# A nanobody against a tyrosine-rich patch of a DUF3850 protein

How does a binder grip a row of tyrosines? Each offers a flat, greasy ring tipped with a polar hydroxyl, and at this site they lie among acidic side chains. That was the problem posed by a DUF3850 domain-containing protein from *Lactococcus*. Nothing here was measured: the structures were predicted, and every binding outcome was inferred from them.

The target, possibly one domain of the protein: MTKVLKKKLDPQFFPSVESGEKDFEVRLNDCDYQVGDILELKAFKEHHYYCRATINNKIAWVTCHEDWADIIRVRVVSVLSGEAFNYYEEYYDTIDGITTSAVMEVLHDYFHIEFLPKNYVVLGIKLLEQGKEIK

The starting nanobody: QVQLQESGGGLVQAGGSLRLSCAASRSDVRLAEVNWYRQPPGMQRELVATIGLRDKTTYADSVKGRFTISRDRARNTVYLQMNSLKPEDTGVYYCNARVLFLPTKSKEDYWGQGTQVTVSS

The predicted pose of the binder on its target:
């Protein structure tokens, strides 16, 4: 059964998720993610919600009320446990279409870790059509 | 070169249990898809259970509910737990696995030597 899950995403990842360049998410498996689930990713970092605004003809992230924060909607297309990812990542260039080195880069640069924690998952994601409401 | 090693076979009374193990002879390889087959006396080898990369499992109808395939990645080992054994479960049990190698990242399929399971009435 498809769930709609409300989650937070650091603004720095919004452009790459929106372009399709970042086709995965690394998350604590606190809600039993399933293929077909929809993630509503709301812009949030360090206790603040963010939206994009045009300032002097340039796009900038500004703090805002949570009701106005930018949202990306994605569908979960694959679920890989942290244990399986750690076990296989050196042996595959891709798993489920996800580039393993891209996942490792996020682990190193954003999380500052060498291995996925036990209760984490790698989610393959696909961007949903922008602005379309699902009822 | 790598070898798959089955263990845990033996003689057991009907209604008993055995746990088979399959492991690679080298610790620097990984097991991807793993299958258990069996060959009953005088018959062709038949598929019993499978476990995929993400631990999805399948079973032959004749063993569903009695056999469980599982994986312990820390020990680099796949198990077949066989409960409520019947004389018709008698045969040589083979591990078949896709083995992953470094640095080449090659993937090759191997068979183990087989382990005898005998279930007496």
């Amino acid at each position: 059964m498809t769930k709609v899950l409300k989650k937070k995403l650091d603004p720095q990842f919004f452009p790459s998720v929106e372009s399709g360049e970042k086709d995965f998410e690394v998350r604590l498996n606190d809600c039993d993610y399933q293929v077909g689930d929809i993630l509503e990713l709301k812009a949030f970092k360090e206790h603040h919600y963010y939206c994009r605004a045009t300032i002097n003809n340039k796009i900038a992230w500004v703090t805002c009320h949570e009701d106005w924060a930018d949202i990306i909607r994605v569908r979960v297309v694959s679920v890989l446990s942290g244990e399986a990812f750690n076990y296989y990542e050196e042996y595959y260039d891709t798993i489920d279409g996800i580039t393993t080195s891209a996942v490792m880069e996020v682990l190193h640069d954003y999380f500052h870790i060498e291995f996925l924690p036990k209760n984490y998952v790698v989610l393959g994601i696909k961007l949903l059509e922008q602005g379309k409401e699902i009822k | 070169q790598v070898q798959l090693q089955e263990s845990g076979g033996g003689l057991v009374q009907a209604g008993g249990s055995l746990r088979l193990s399959c492991a690679a002879s080298r610790s620097d390889v990984r097991l991807a898809e793993v299958n258990w087959y069996r060959q009953p006396p005088g018959m062709q080898r038949e598929l019993v259970a499978t476990i995929g990369l993400r631990d999805k499992t399948t079973y032959a109808d004749s063993v569903k509910g009695r056999f469980t395939i599982s994986r312990d990645r820390a020990r680099n080992t796949v198990y077949l737990q066989m409960n409520s054994l019947k004389p018709e479960d008698t045969g040589v049990y083979y591990c078949n696995a896709r083995v992953l190698f470094l640095p080449t990242k090659s993937k090759e399929d191997y068979w183990g030597q087989g382990t005898q399971v005998t279930v007496s009435s």

Numbering runs sequentially along each chain, without an antibody scheme. The site centred on the target's helical Tyr87, Tyr88 and Tyr91 and its loop residue Tyr92. All swaps were in the nanobody, and each variant was built on and compared with the running best, initially the starting design.

## p.Leu100Trp and p.Lys105Arg

With these two CDR3 swaps, predicted affinity was far lower. Leu100 had nestled against the target's Tyr88, Tyr91 and Tyr92, while Lys105 lay on Tyr91 and formed a salt bridge with Asp93. The variant could not be placed reliably. Tryptophan may have been too bulky, but either swap could have been responsible.

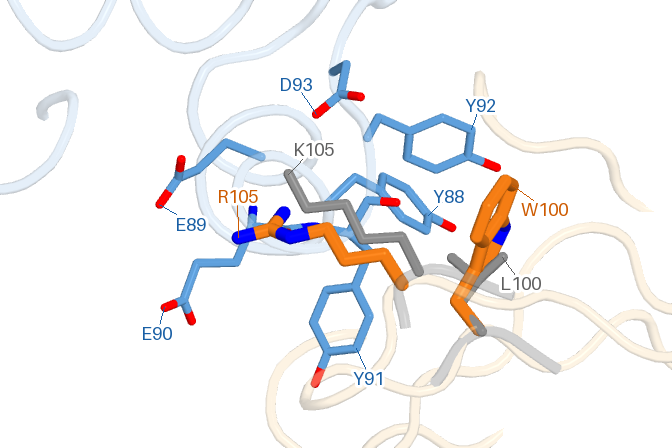
p.Leu100Trp and p.Lys105Arg are overlaid on the earlier pose near target Tyr88, Tyr91, Tyr92 and Asp93, with old side chains gray, new ones orange and target residues blue. Here and below, any dashes link polar atoms that lie close in one sampled model; the text follows the consensus of the predictions, so the two can differ.

## p.Arg30Val and p.Lys107Ile

Swapping Arg30 in CDR1 and Lys107 in CDR3 left predicted affinity much lower. Arg30 had leaned on the target's Tyr87 and Tyr91, hydrogen-bonding to the backbone of the first and to the second as well. Valine, unable to make such side-chain bonds, kept only contact with Tyr91. The pose changed too, and Ile107 met target Glu83 where the lysine had met Tyr92.

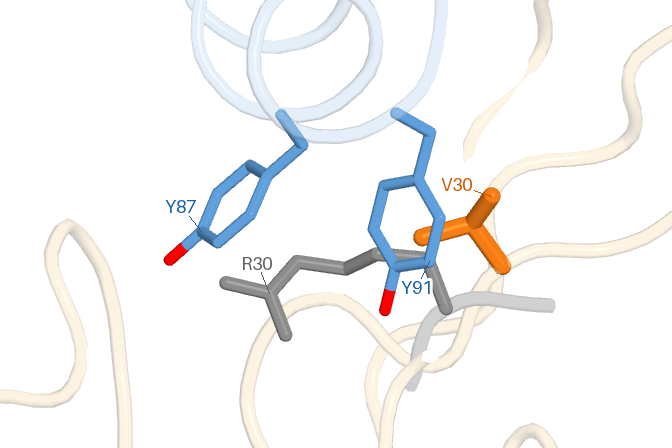
p.Arg30Val is shown beside target Tyr87 and Tyr91.

## p.Val29Phe

Predicted affinity was far lower with p.Val29Phe alone. This CDR1 valine had only grazed the target's Tyr91, yet the variant had no credible placement. Lost contacts hardly explain that; perhaps the ring disturbed the loop's shape.

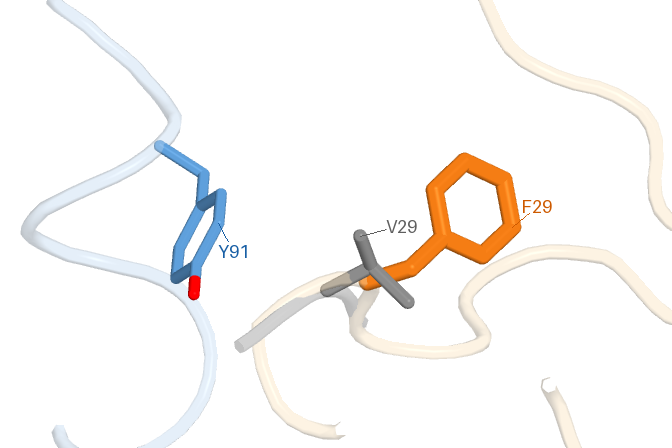
p.Val29Phe is overlaid on the earlier pose beside target Tyr91.

## p.Lys105Tyr

On its own, p.Lys105Tyr gave a much lower predicted affinity. Tyrosine removed the charge that had paired with the target's Asp93 and replaced a flexible chain with a rigid ring. Either change might explain why no dependable complex emerged.

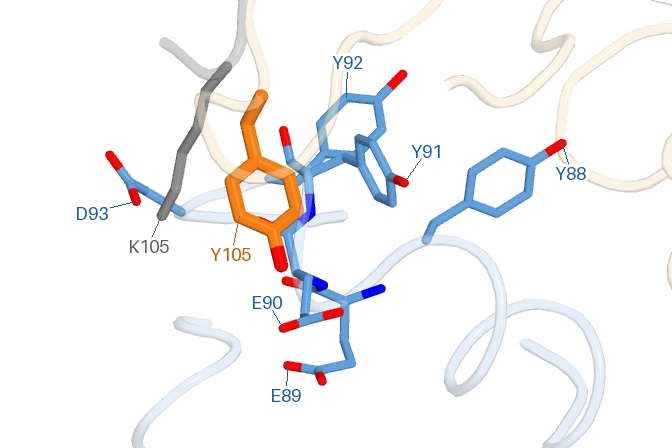
p.Lys105Tyr is overlaid on the earlier pose near target Glu90, Tyr91 and Asp93.

## p.Ala32Arg

The CDR1 swap p.Ala32Arg sent predicted affinity far lower. Alanine had just brushed the target's Tyr88 and Tyr92, and with arginine the binding position became uncertain. Light contact may have meant little spare room.

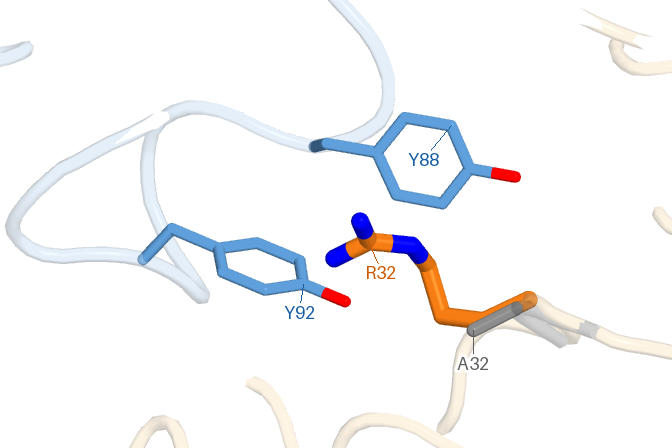
p.Ala32Arg is overlaid on the earlier pose beside target Tyr88 and Tyr92.

## p.Arg30Tyr and p.Leu53Trp

Aromatics at these CDR1 and CDR2 positions made predicted affinity much lower. The variant gave up Arg30's guanidinium and enlarged Leu53, which had rested against the target's Tyr88 and Tyr92. No convincing complex appeared, so offering rings to a ring-rich surface was evidently not enough.

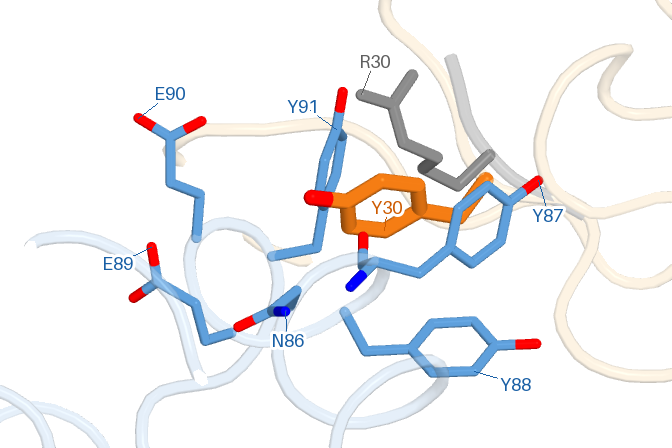
p.Arg30Tyr is overlaid on the earlier pose near target Tyr87, Tyr88 and Tyr91.

## p.Arg54Asn and p.Leu102Met

Predicted affinity was higher with this pair, which became the running best. In CDR2, Arg54 had formed a salt bridge with the target's Asp96. Asn54 hydrogen-bonded to Asp96 instead, touched Leu80, and bonded to the backbone of Val79 and Ser81. A short amide that both donates and accepts hydrogen bonds plausibly suited that exposed strand. In CDR3, Met102 kept the leucine's contacts with target Glu90 and Tyr91.

Elsewhere, the nanobody's Leu53 reached target Ile95, and Lys107 bonded to the backbone of Tyr91. Its Asp28 and Leu31 lost backbone hydrogen bonds to Tyr91 and Tyr87 respectively, and Lys105 eased off Tyr91. Neither swap was tested alone, so neither could claim the gain.

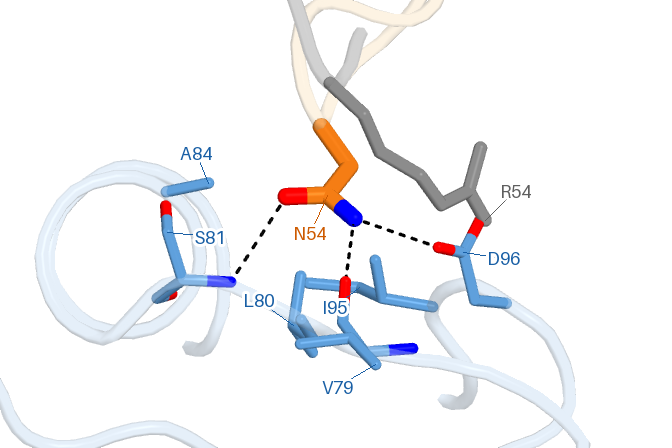
p.Arg54Asn is shown with target Val79, Leu80, Ser81 and Asp96.

## p.Lys105Val

With p.Lys105Val, predicted affinity was far lower than for the new running best. By then Lys105 only skimmed the target's Glu90 and Tyr91, so its contacts poorly explain why the variant found no reliable position. Its charge near acidic residues, or its flexibility, may still have mattered.

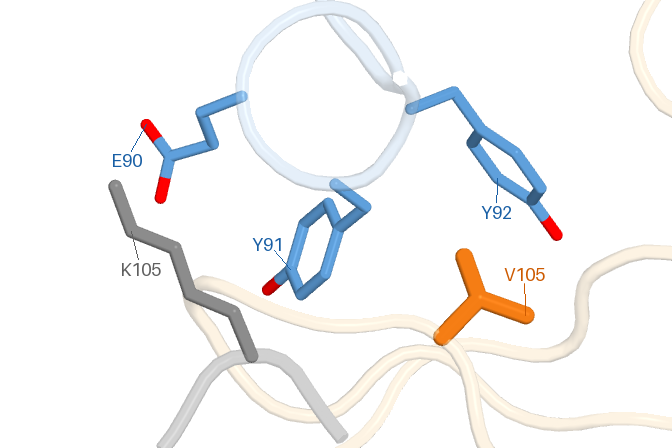
p.Lys105Val is overlaid on the earlier pose near target Glu90, Tyr91 and Tyr92.

## p.Arg30Ile and p.Lys105Arg

This combination also had much lower predicted affinity. Isoleucine could not reproduce Arg30's hydrogen bond to the target's Tyr87 backbone, while arginine kept the charge at 105 with a broader tip. The complex was too uncertain to read, and the two effects could not be separated.

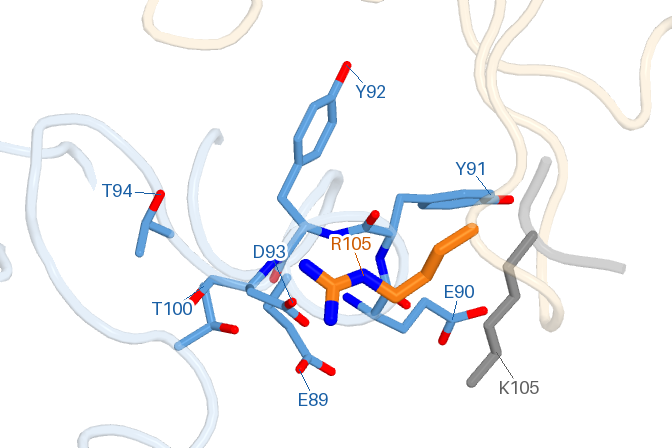
p.Lys105Arg is overlaid on the earlier pose near target Glu90, Tyr91 and Asp93.

## p.Arg30Ser and p.Leu100Gly

Shrinking these two side chains left predicted affinity far lower. Serine probably lacked Arg30's reach to the target's Tyr87 and Tyr91, and glycine left nothing to fill Leu100's place among Tyr88, Tyr91 and Tyr92. No trustworthy arrangement remained.

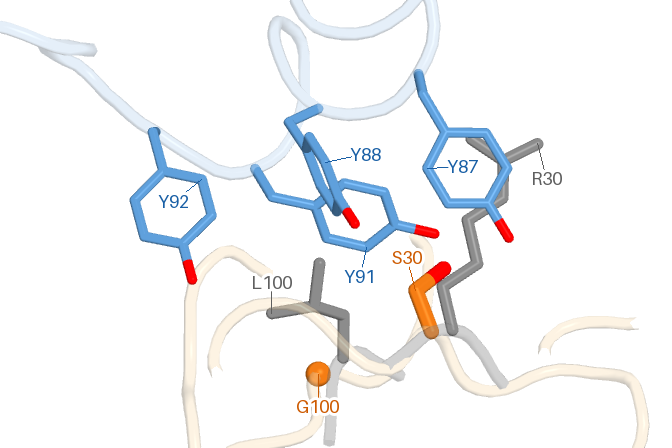
p.Arg30Ser and p.Leu100Gly are overlaid on the earlier pose with target Tyr87, Tyr88, Tyr91 and Tyr92.

## p.Leu53Lys and p.Arg98Ser

Predicted affinity came out much lower for these CDR2 and CDR3 swaps. Leu53 had sat against the target's Tyr88, Tyr92 and Ile95, whereas Arg98 scarcely reached Tyr92. The variant's placement was unresolved. A charge in that greasy spot was a plausible cause, though serine may have contributed.

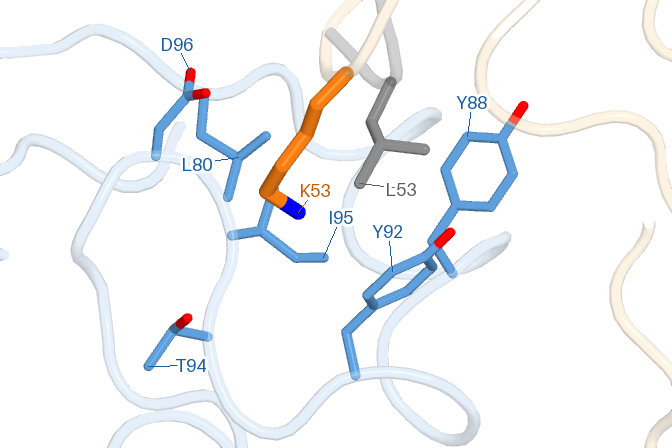
p.Leu53Lys is overlaid on the earlier pose near target Tyr88, Tyr92 and Ile95.

## p.Leu31Pro and p.Glu33Thr

Together, these CDR1 swaps gave far lower predicted affinity. Leu31's backbone had hydrogen-bonded to the target's Tyr88, and Glu33 had bonded to Tyr92. Proline constrains the backbone and lacks an amide hydrogen, while threonine is shorter than glutamate. Both bonds were thus at risk, though no dependable structure showed their fate.

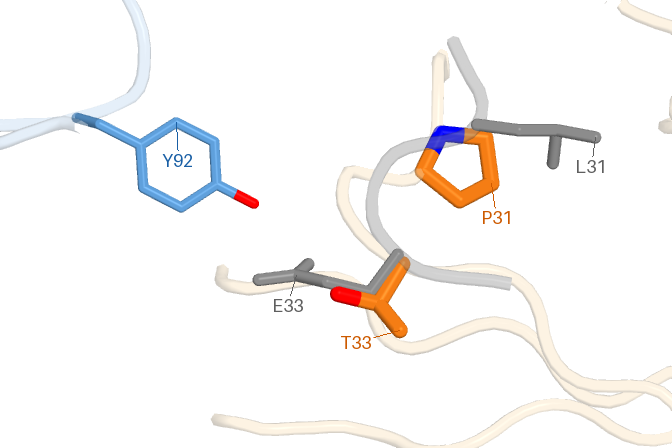
p.Leu31Pro and p.Glu33Thr are overlaid on the earlier pose near target Tyr92.

## p.Leu100Lys and p.Phe101Lys

Two lysines in CDR3 brought predicted affinity much lower, with no settled pose. Leu100 had contacted three target tyrosines, and Phe101 had merely grazed Tyr91. Although the site has acidic neighbours, desolvating a charge among those rings may have been costly.

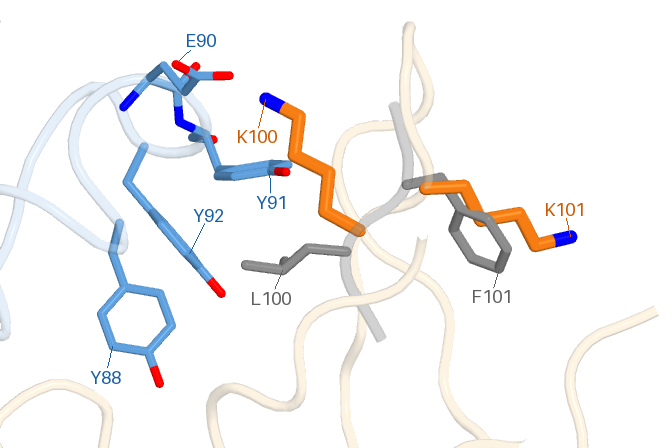
p.Leu100Lys and p.Phe101Lys are overlaid on the earlier pose with target Tyr88, Glu90, Tyr91 and Tyr92.

## p.Leu31Glu

For p.Leu31Glu alone, predicted affinity was far lower. Glutamate could in principle have kept the backbone bond to the target's Tyr88, so contacts do not explain the missing reliable complex. The leucine may have supported CDR1 in a way that neither glutamate nor proline could.

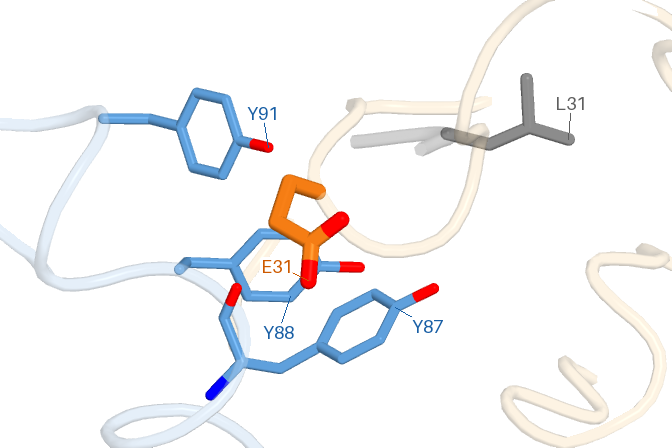
p.Leu31Glu is overlaid on the earlier pose near target Tyr87, Tyr88 and Tyr91.

## p.Leu100Ile

The single swap p.Leu100Ile gave higher predicted affinity and became the running best. Isoleucine met the same target residues as leucine: Tyr88, Tyr91 and Tyr92. Meanwhile, the nanobody's Lys105 settled against Glu90 and Tyr91, forming a salt bridge with Glu90, while Arg30 lost its packing with Tyr91 and Met102 left Glu90. Unlike tryptophan, glycine or lysine, isoleucine preserved both size and greasiness, and its earlier branch point may have repositioned CDR3.

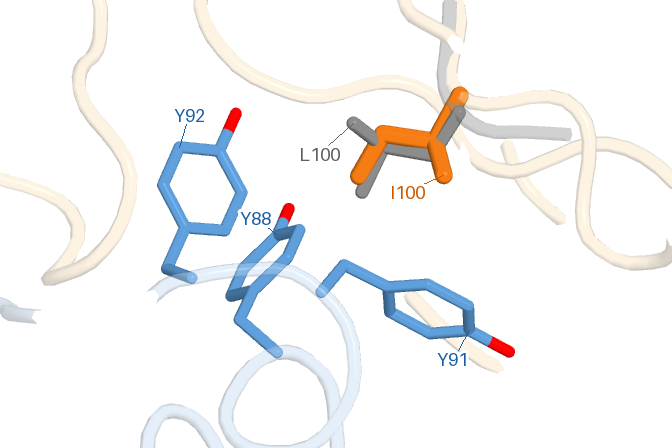
p.Leu100Ile is shown among target Tyr88, Tyr91 and Tyr92.

## What this target wants

The best design overall carried p.Arg54Asn, p.Leu100Ile and p.Leu102Met. Its predicted affinity was higher than the starting design's, and its modelled interface was moderately confident.

Its sequence: QVQLQESGGGLVQAGGSLRLSCAASRSDVRLAEVNWYRQPPGMQRELVATIGLNDKTTYADSVKGRFTISRDRARNTVYLQMNSLKPEDTGVYYCNARVIFMPTKSKEDYWGQGTQVTVSS

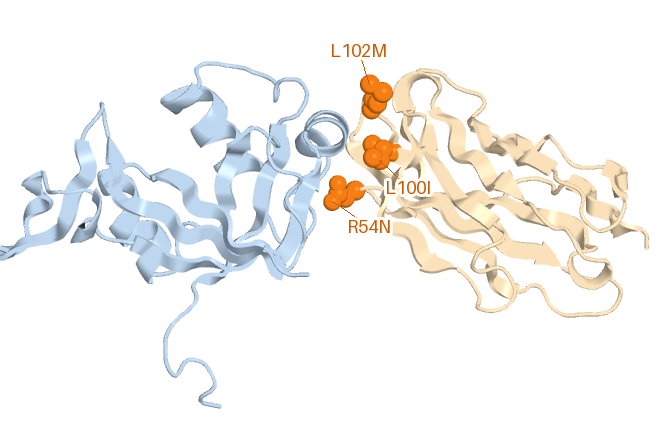
The final complex shows the target in pale blue and the nanobody in pale orange, with the side chains from p.Arg54Asn, p.Leu100Ile and p.Leu102Met as orange spheres.

The predictions favored medium-sized aliphatic side chains against the target's tyrosines: the nanobody's Ile100 and Leu53 at the centre, with Met102 beside Tyr91. Around them, they favored polar groups of suitable reach. Asn54 met the target's strand backbone and Asp96, Arg30 the backbone of Tyr87, Lys105 the acid Glu90, and Lys107 the backbone of Tyr91. Leu31's backbone and framework Arg71 bonded to target Tyr88, while framework Arg73 paired with Glu83.

The predictions argued against extra bulk at nanobody positions 29 and 32, an acid at 31, and replacing Lys105. Replacing Arg30, or putting rings or charges at 53 or 100, also looked unfavorable, although those swaps were only tried in pairs. Even residues that scarcely touched this target were not safe to change freely.